# Tuning an antibody Fv against a molybdopterin synthase subunit

The target, an archaeal molybdopterin synthase sulfur carrier subunit: MRVTVRFFAVYRDIAGGKEQQIEFDAHASVETLLEALFRRSPRLRQEIVDDDGNLREYVGVLANGRHVRDLKGLPTPLADGDVVSLFPPVAGGTP

The starting Fv: VH: QVQLVQSGAEVKKPGASVKVSCKASGYTDDDYYIHWVRQAPGQRLEWMGDILFDLGWTGYNQKFKGRVTITRDTSASTAYMELSSLRSEDTAVYYCARDYDGDDISWGQGTLVTVSS VL: DIVMTQSPLSLPVTPGEPASISCRSRQSLLYADEFLFLAWYLQKPGQSPQLLIYKASNRSSGVPDRFSGSGSGTDFTLKISRVEAEDVGVYYCFQSVTLPATFGGGTKLEIK

The predicted pose of the binder on its target:
């Protein structure tokens, strides 16, 4: 299964581009997607989750256009072809 | 070449609302931000909020505490800023600015909103 | 809100001479241990603002190399090596590291 991650603002610089595709052998969740992403781009971890592994306040994490806080949170299941969008708390190119 | 064209000047009475439009042209991707910034006469620039145009996600300055609403129409390539419960101190020039990556920012021409009794 | 303090408020300059503008923030503008989210804008008389410097030290496209930005943490400087008549206007620093994004009070550069 394959999930597309879109990056906005400074997350493009940290991730090295405006999107990545991540493949999973089996089940995927927002949490497992983020863990895979943090292995590729370790600097994203401290911007998106706190030391306890919870999403930081106001960080944008949308699964197919809906914020995961309005879904099941980090355990939100993902399907093949899903799109996850990541953006920082301060929107705009120069935060 | 990206151009931002704002709606025309407005004269309003206290307690009314105003909605300023900002039409972007010359760019086809929607993954940019539109910022709204105002400037009262003789005063500094003041950031009001923004919208991630593609996703419709907004951020606001709490100073305005629910008086400002930022929206967009993707089919018209247009962002809107609505300011309600107008006061005389809301008299200002209102700017929109398009921001993709922070290194080249395009500004609209500004919209004068005058609030007088 | 992160308070941004500029000095001087007014800066009369003789053409051809250097100019220096200071911006101080109450909190660090360092984001992700890498990016200084401090920008400099110029607003010429009767015009919309224009970006000069982003991320503390990078010139925006088309900005002359006589403009330079520097600083770290909370203390930032914009320098103009040789002021020209077209440089007249109000200069603003701007932080976008936390909500709300905030501008400094402005520095009016004038030719004397």
């Amino acid at each position: 299964m394959r999930v597309t991650v879109r990056f906005f603002a400074v997350y493009r610089d940290i991730a090295g581009g405006k999107e990545q595709q991540i493949e999973f052998d089996a089940h995927a969740s927002v949490e497992t997607l983020l863990e895979a992403l943090f292995r590729r781009s370790p600097r994203l971890r401290q911007e998106i989750v706190d030391d306890d592994g919870n999403l930081r306040e106001y960080v944008g994490v949308l699964a197919n256009g809906r914020h995961v806080r309005d879904l099941k949170g980090l355990p939100t299941p993902l399907a093949d072809g899903d799109v996850v969008s990541l953006f920082p708390p301060v929107a705009g190119g120069t935060p | 070449q990206v151009q931002l064209v704002q709606s025309g000047a407005e004269v309003k009475k206290p307690g009314a609302s105003v909605k300023v439009s900002c039409k972007a042209s010359g760019y086809t991707d929607d993954d940019y931000y539109i910022h709204w910034v105002r400037q009262a006469p003789g005063q500094r620039l003041e950031w009001m909020g923004d919208i991630l145009f593609d996703l419709g996600w907004t951020g606001y300055n709490q100073k305005f505490k629910g008086r400002v609403t930022i929206t967009r129409d993707t089919s018209a390539s247009t962002a809107y800023m609505e300011l309600s419960s107008l006061r005389s101190e809301d008299t200002a020039v209102y700017y929109c600015a398009r921001d993709y990556d922070g290194d080249d920012i395009s500004w609209g021409q500004g919209t004068l909103v005058t609030v007088s009794s | 809100d992160i308070v941004m303090t500029q000095s001087p408020l007014s800066l009369p300059v003789t053409p051809g001479e250097p100019a220096s503008i200071s911006c101080r923030s109450r909190q660090s503008l360092l984001y992700a241990d890498e990016f200084l989210f401090l920008a400099w804008y110029l607003q010429k008389p009767g015009q919309s603002p224009q970006l000069l410097i982003y991320k503390a030290s990078n010139r925006s496209s088309g900005v002359p190399d006589r403009f330079s930005g520097s600083g770290s943490g909370t203390d930032f400087t914009l320098k103009i090596s040789r002021v020209e008549a077209e440089d007249v206007g109000v200069y603003y620093c701007f932080q976008s590291v936390t909500l709300p994004a905030t501008f400094g009070g402005g520095t009016k550069l004038e030719i004397k």

Residues marked HC (heavy chain) or LC (light chain) are the antibody's, numbered sequentially along each chain. Unmarked residues are the target's. All structures and outcomes here are computed predictions, untested by experiment.

At the start, HC CDR-H2 covers a hydrophobic strand surface formed by F8, L62 and F87, flanked by basic R6, R12 and K18. LC CDR-L1 rests on helical V10 and I14, beside charged D13, R43 and E47. The target's tail, V90 to P95, meets both chains. Each mutant is compared with the current lead, initially the starting Fv.

## HC Y100→D, LC F37→L

HC Y100 in CDR-H3 packs against R12 and makes a backbone hydrogen bond to it, while LC F37 touches V10. What happens when both rings go?

Result: Predicted affinity increases, and this mutant becomes the current lead. HC D100 has no lasting contact, but LC L37 keeps V10, and LC Y31 and LC A32 now reach I14. The smaller leucine may let CDR-L1 settle closer, though either mutation could be responsible.

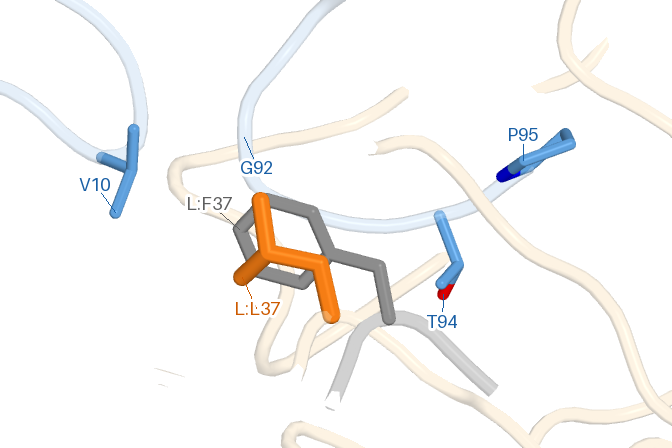
LC F37→L near V10 and T94, with the old side chain gray, the new one orange and target residues blue. In every panel, a dashed line is a polar contact in that particular model; the text counts only contacts that most of the models share.

## HC D50→N, HC D99→M

Both aspartates graze the tail, HC D50 at V90 and A91, HC D99 at A91 and T94. How do neutral side chains fare?

Result: Predicted affinity is essentially unchanged, so the current lead stays. HC N50 hydrogen-bonds to the V90 backbone, HC M99 makes no stable contact, and HC D101 loses its salt bridge to R12. Gain and loss may cancel.

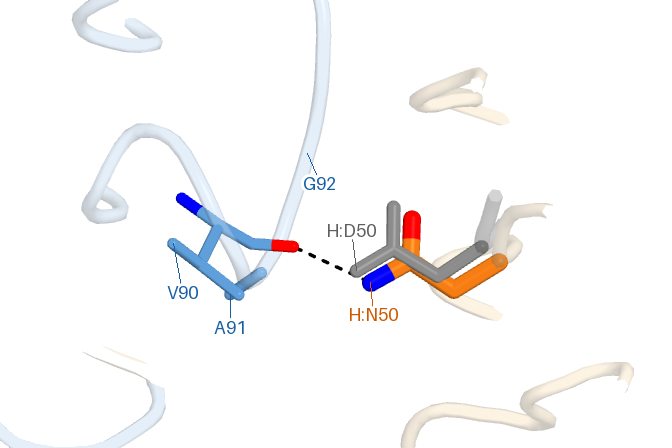
HC D50→N beside V90, A91 and G92.

## HC D31→N, LC E34→D

HC D31 in CDR-H1 forms salt bridges with R12 and K18. LC E34 pairs with and lies against R43. What comes of neutralizing one acid and shortening the other?

Result: Predicted affinity decreases. LC D34 holds R43, but HC N31 trades its salt bridges for a hydrogen bond to R6 and contact with F8. HC D100 takes over R12 and K18, apparently without compensating fully, and LC Y31 loses Y11 and I14.

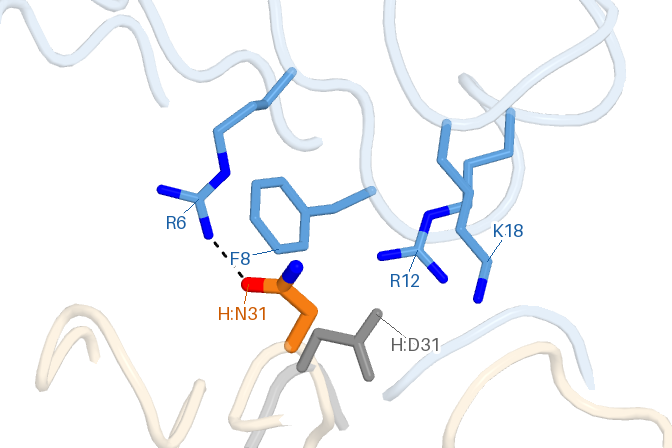
HC D31→N among R6, F8, R12 and K18.

## HC W57→A, LC V97→L, LC A101→G

HC W57 spans L62, H67 and F87. In CDR-L3, LC V97 has no regular partner and LC A101 brushes V90. How does resizing all three play out?

Result: The mutations decrease predicted affinity. HC A57 reaches only F87, LC L97 skims V90, and LC G101 loses contact. Other HC residues pick up tail contacts, but these probably cannot replace the broad indole ring.

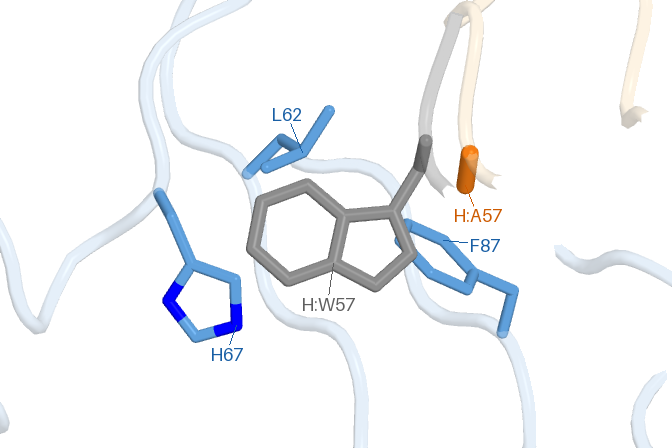
HC W57→A facing L62, H67 and F87.

## HC L55→N, HC A97→I

HC L55 sits on F8 and F87, and HC A97 just reaches P95. What follows if the first turns polar and the second grows?

Result: Predicted affinity decreases. HC N55 leaves both rings for L62, and HC I97 has no persistent contact. An amide is probably a poorer cover for this aromatic patch.

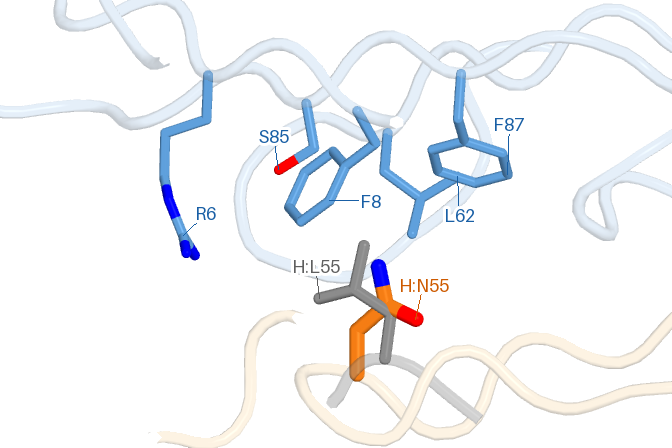
HC L55→N near F8, L62 and F87.

## HC I105→V, LC Y31→H, LC S96→K

HC I105 contacts T94 and P95, LC Y31 covers V10, Y11, I14 and E47, and LC S96 hydrogen-bonds to the G93 backbone. What do these mutations do together?

Result: There is a large decrease in predicted affinity. LC H31 keeps V10 and hydrogen-bonds to E47 but gives up Y11 and I14. HC V105 loses the tail, and LC K96 swaps the hydrogen bond for contact with V90. Neighboring CDR-L1 contacts with Q46 and E47 also vanish, so the cost may be shared.

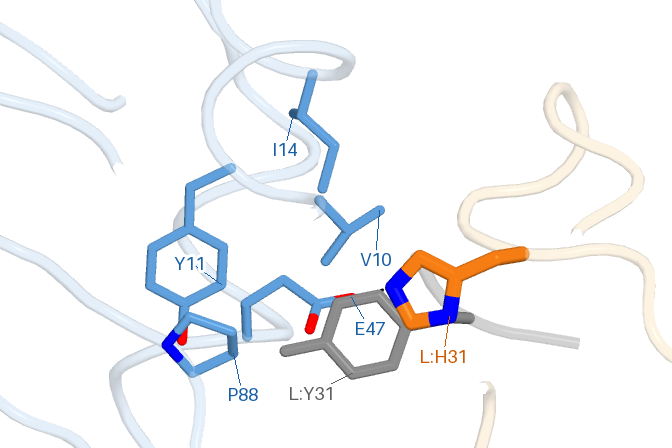
LC Y31→H with V10, Y11, I14 and E47.

## LC F35→K, LC F94→S

LC F35 lies across V10, D13 and I14, and LC F94 rests on T94 and P95. How do polar replacements compare?

Result: Predicted affinity decreases. LC K35 touches only D13, without a salt bridge, and LC S94 leaves the tail. Lost nonpolar packing at either position could explain it.

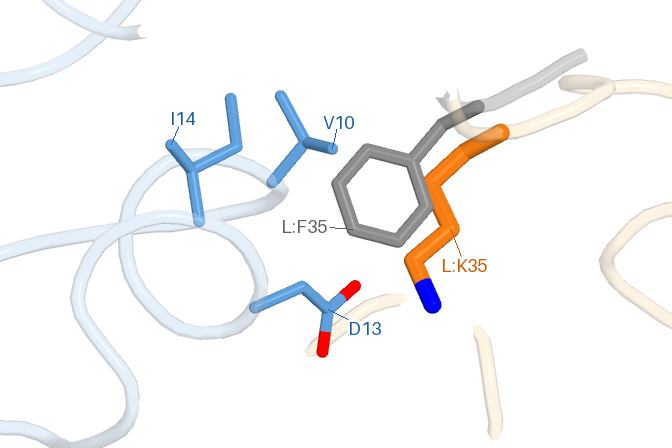
LC F35→K beside V10, D13 and I14.

## HC D31→E, LC F94→M, LC L99→S

HC D31 bridges R12 and K18, LC F94 contacts T94 and P95, and LC L99 touches Y58 and V90. What happens with a longer acid, a flexible methionine and a small serine?

Result: This combination decreases predicted affinity. HC E31 pairs with R6 and R12, misses K18 and approaches the like-charged E19, so extra reach may be a liability. LC M94 also loses the tail, and LC S99 keeps only V90.

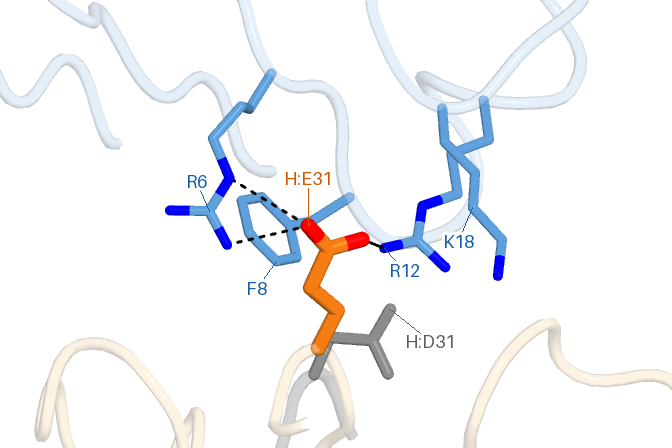
HC D31→E among R6, F8, R12 and K18.

## HC L55→S, HC I105→L

HC L55 covers F8 and F87, while HC I105 meets T94 and P95. What is the effect of shrinking one and reshaping the other?

Result: Predicted affinity decreases. HC S55 only grazes L62 and F87, and HC L105 loses the tail. As with asparagine, a polar residue at HC position 55 seems to leave the rings poorly covered.

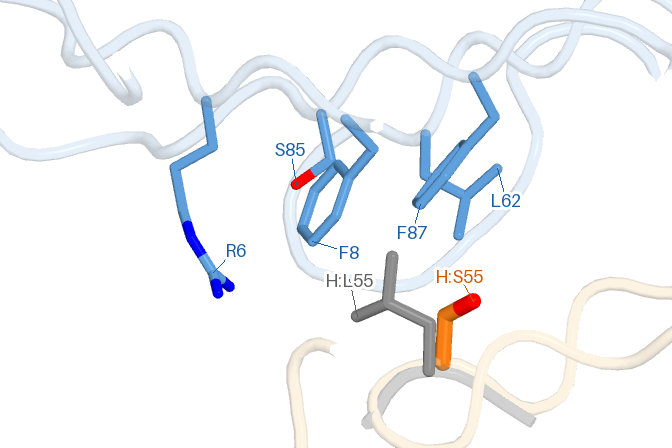
HC L55→S near F8, L62 and F87.

## HC D50→L, LC F35→N

HC D50 lightly touches V90 and A91, and LC F35 covers V10, D13 and I14. How does this exchange of polarity fare?

Result: Predicted affinity decreases sharply. HC L50 brushes A91, LC N35 has no lasting contact, and LC Y31 loses I14. Uncovering the helix is a plausible cause, as with lysine at LC position 35, though HC L50 may contribute.

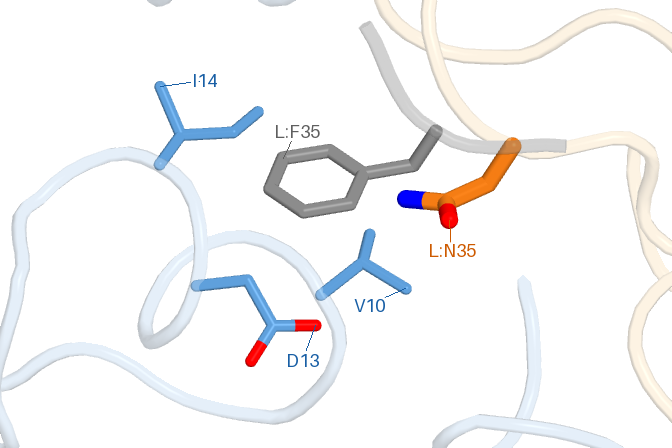
LC F35→N beside V10, D13 and I14.

## HC D31→E, LC Y31→R

HC D31 pairs with R12 and K18, and LC Y31 spans V10, Y11, I14 and E47. What do long, charged side chains do here?

Result: A decrease in predicted affinity follows. HC E31 again exchanges K18 for R6. LC R31 forms a salt bridge with E47 but abandons the hydrophobic residues, and LC L37 slips off V10. The new charge pair may not repay that packing.

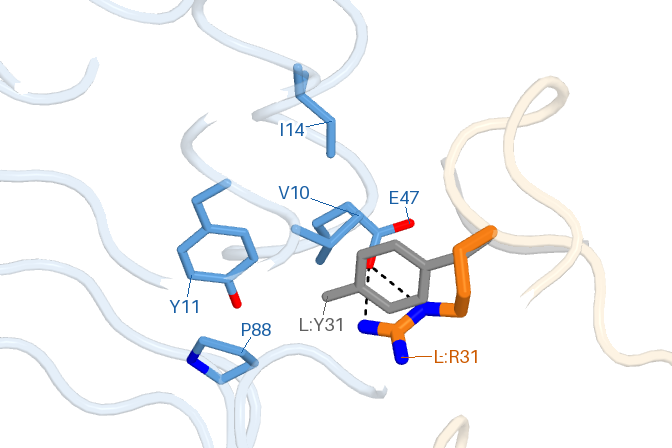
LC Y31→R with V10, Y11, I14 and E47.

## HC L52→N, HC L55→I, HC G102→S, LC F94→W

Both HC leucines sit on F8 and F87. HC G102 skims G93 and T94, and LC F94 contacts T94 and P95. What happens when all four change?

Result: Predicted affinity increases greatly, making this the current lead. HC N52 and HC I55 keep both rings, HC S102 brushes P95, and LC W94 lies on G92 and G93. HC D50 gains a hydrogen bond to the A91 backbone, and LC Y54 reaches T94. The tail may be better seated, but no single mutation can take the credit.

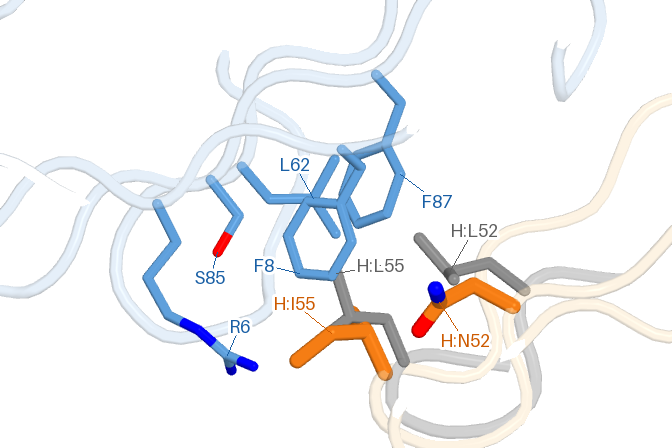
HC L55→I and HC L52→N near F8, L62 and F87.

## HC D101→N, HC S102→G

HC D101 forms a salt bridge with R12, and HC S102 just touches P95. What comes of removing the charge and restoring glycine?

Result: Predicted affinity decreases. HC N101 only grazes R12, HC G102 has no stable contact, and LC Y54 and LC K55 lose tail contacts. The missing charge pair or a looser tail could be responsible.

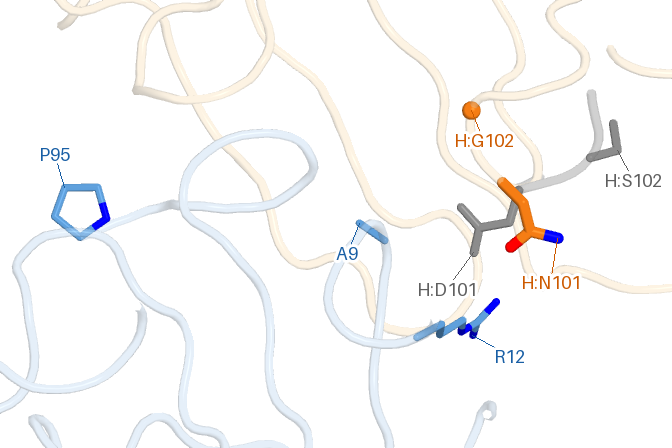
HC D101→N and HC S102→G with A9, R12 and P95.

## HC N52→I, LC Y31→I, LC D33→G

HC N52 touches F8 and F87, and LC Y31 covers V10, Y11, I14 and E47. LC D33 pairs with R43 and hydrogen-bonds to Q46. How do two isoleucines and a glycine compare?

Result: Predicted affinity increases, and these mutations join the current lead. HC I52 adds A91, while HC Y33 gains G92 and a hydrogen bond to the A9 backbone. LC I31 keeps just V10 and E47, and LC G33 barely reaches Q46. Better HC packing may outweigh these losses. Histidine at LC position 31 keeps the same partners, so contacts alone cannot explain what suits that position.

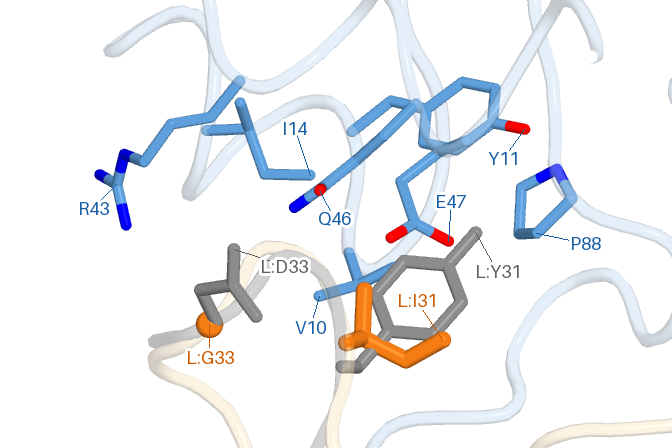
LC Y31→I and LC D33→G near V10, R43, Q46 and E47.

## LC G33→D, LC W94→F

LC G33 grazes Q46, and LC W94 now rests on G93 and P95. What does restoring both starting residues do?

Result: Predicted affinity holds about level, and the current lead stays. LC D33 regains its hydrogen bond to Q46, and LC F94 keeps G93. Unless their effects cancel, neither LC G33 nor LC W94 seems essential.

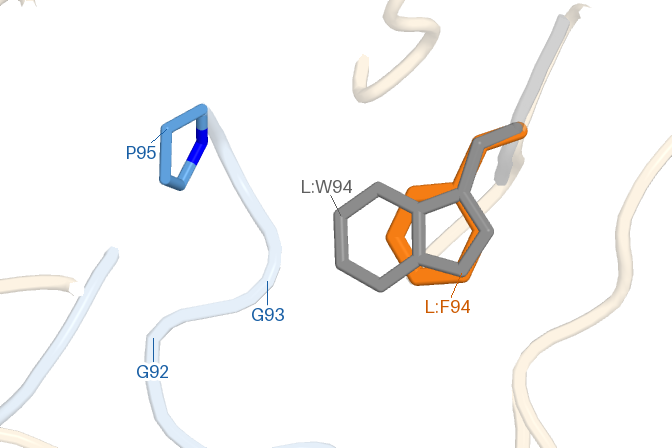
LC W94→F beside G92, G93 and P95.

## HC Y33→K, LC Y54→R, LC W94→Y

HC Y33 packs against F8, A9, A91 and G92 and hydrogen-bonds to the A9 backbone. Framework residue LC Y54 touches P95, and LC W94 contacts G93 and P95. What follows from replacing all three?

Result: Predicted affinity decreases steeply. None of the new residues holds a contact, the Fv shifts on the target, and HC I55 loses F8. HC Y33, which links strand and tail, may be the costliest loss, but it is not tested alone.

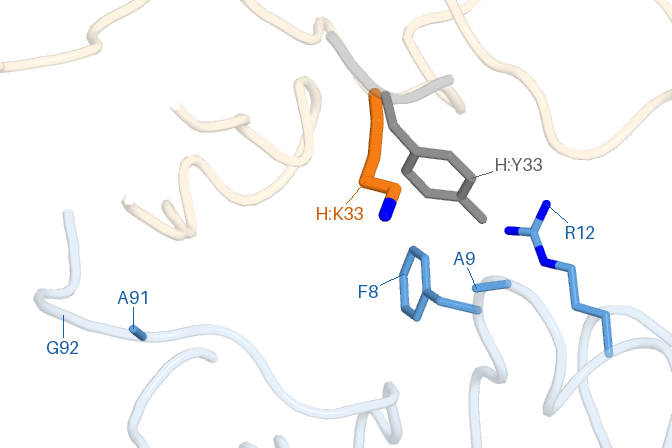
HC Y33→K near F8, A9, A91 and G92.

## The best design

The best design is the lead produced by HC N52→I, LC Y31→I and LC D33→G: VH: QVQLVQSGAEVKKPGASVKVSCKASGYTDDDYYIHWVRQAPGQRLEWMGDIIFDIGWTGYNQKFKGRVTITRDTSASTAYMELSSLRSEDTAVYYCARDDDSDDISWGQGTLVTVSS VL: DIVMTQSPLSLPVTPGEPASISCRSRQSLLIAGEFLLLAWYLQKPGQSPQLLIYKASNRSSGVPDRFSGSGSGTDFTLKISRVEAEDVGVYYCWQSVTLPATFGGGTKLEIK

Relative to the start, it carries HC L52→I, HC L55→I, HC Y100→D, HC G102→S, LC Y31→I, LC D33→G, LC F37→L and LC F94→W. Its predicted affinity is far higher, and its interface is modelled with confidence.

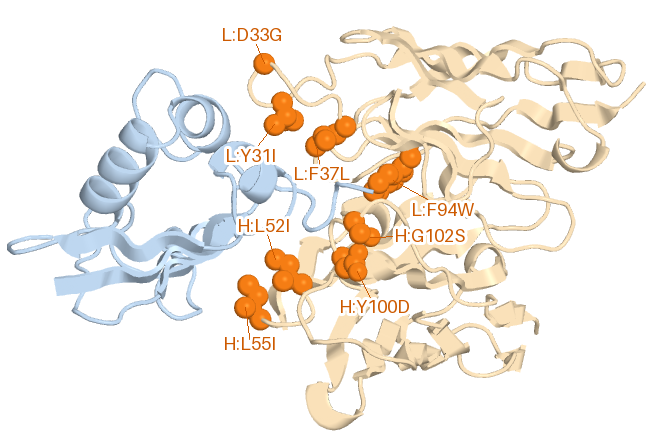
The final complex, with the target pale blue, the binder pale orange and side chains that differ from the start as orange spheres.

## What this target wants

Every mutant combines mutations, so preferences at single positions are inferences. Over F8, L62 and F87, the predictions favor hydrophobic cover: isoleucine at HC 52 and HC 55, tryptophan at HC 57, and HC Y33 reaching across to the tail. HC 52 also tolerates asparagine.

At the basic rim, they favor aspartate at HC 31 for R12 and K18 and at HC 101 for R12. HC D54 with R6, LC E34 with R43 and LC K55 with D13 complete the charge pairing.

On V10 and I14, they favor LC F35, supported by nonpolar residues at LC 31 and LC 37. Along the tail, they favor tryptophan or phenylalanine at LC 94, tyrosine at LC 54, and backbone hydrogen bonds from HC D50 and LC S96.

The predictions argue against polar residues at HC 55 or LC 35, shrinking HC W57, lengthening or neutralizing HC D31, and putting long basic side chains in place of the packing residues at HC 33, LC 31 or LC 54.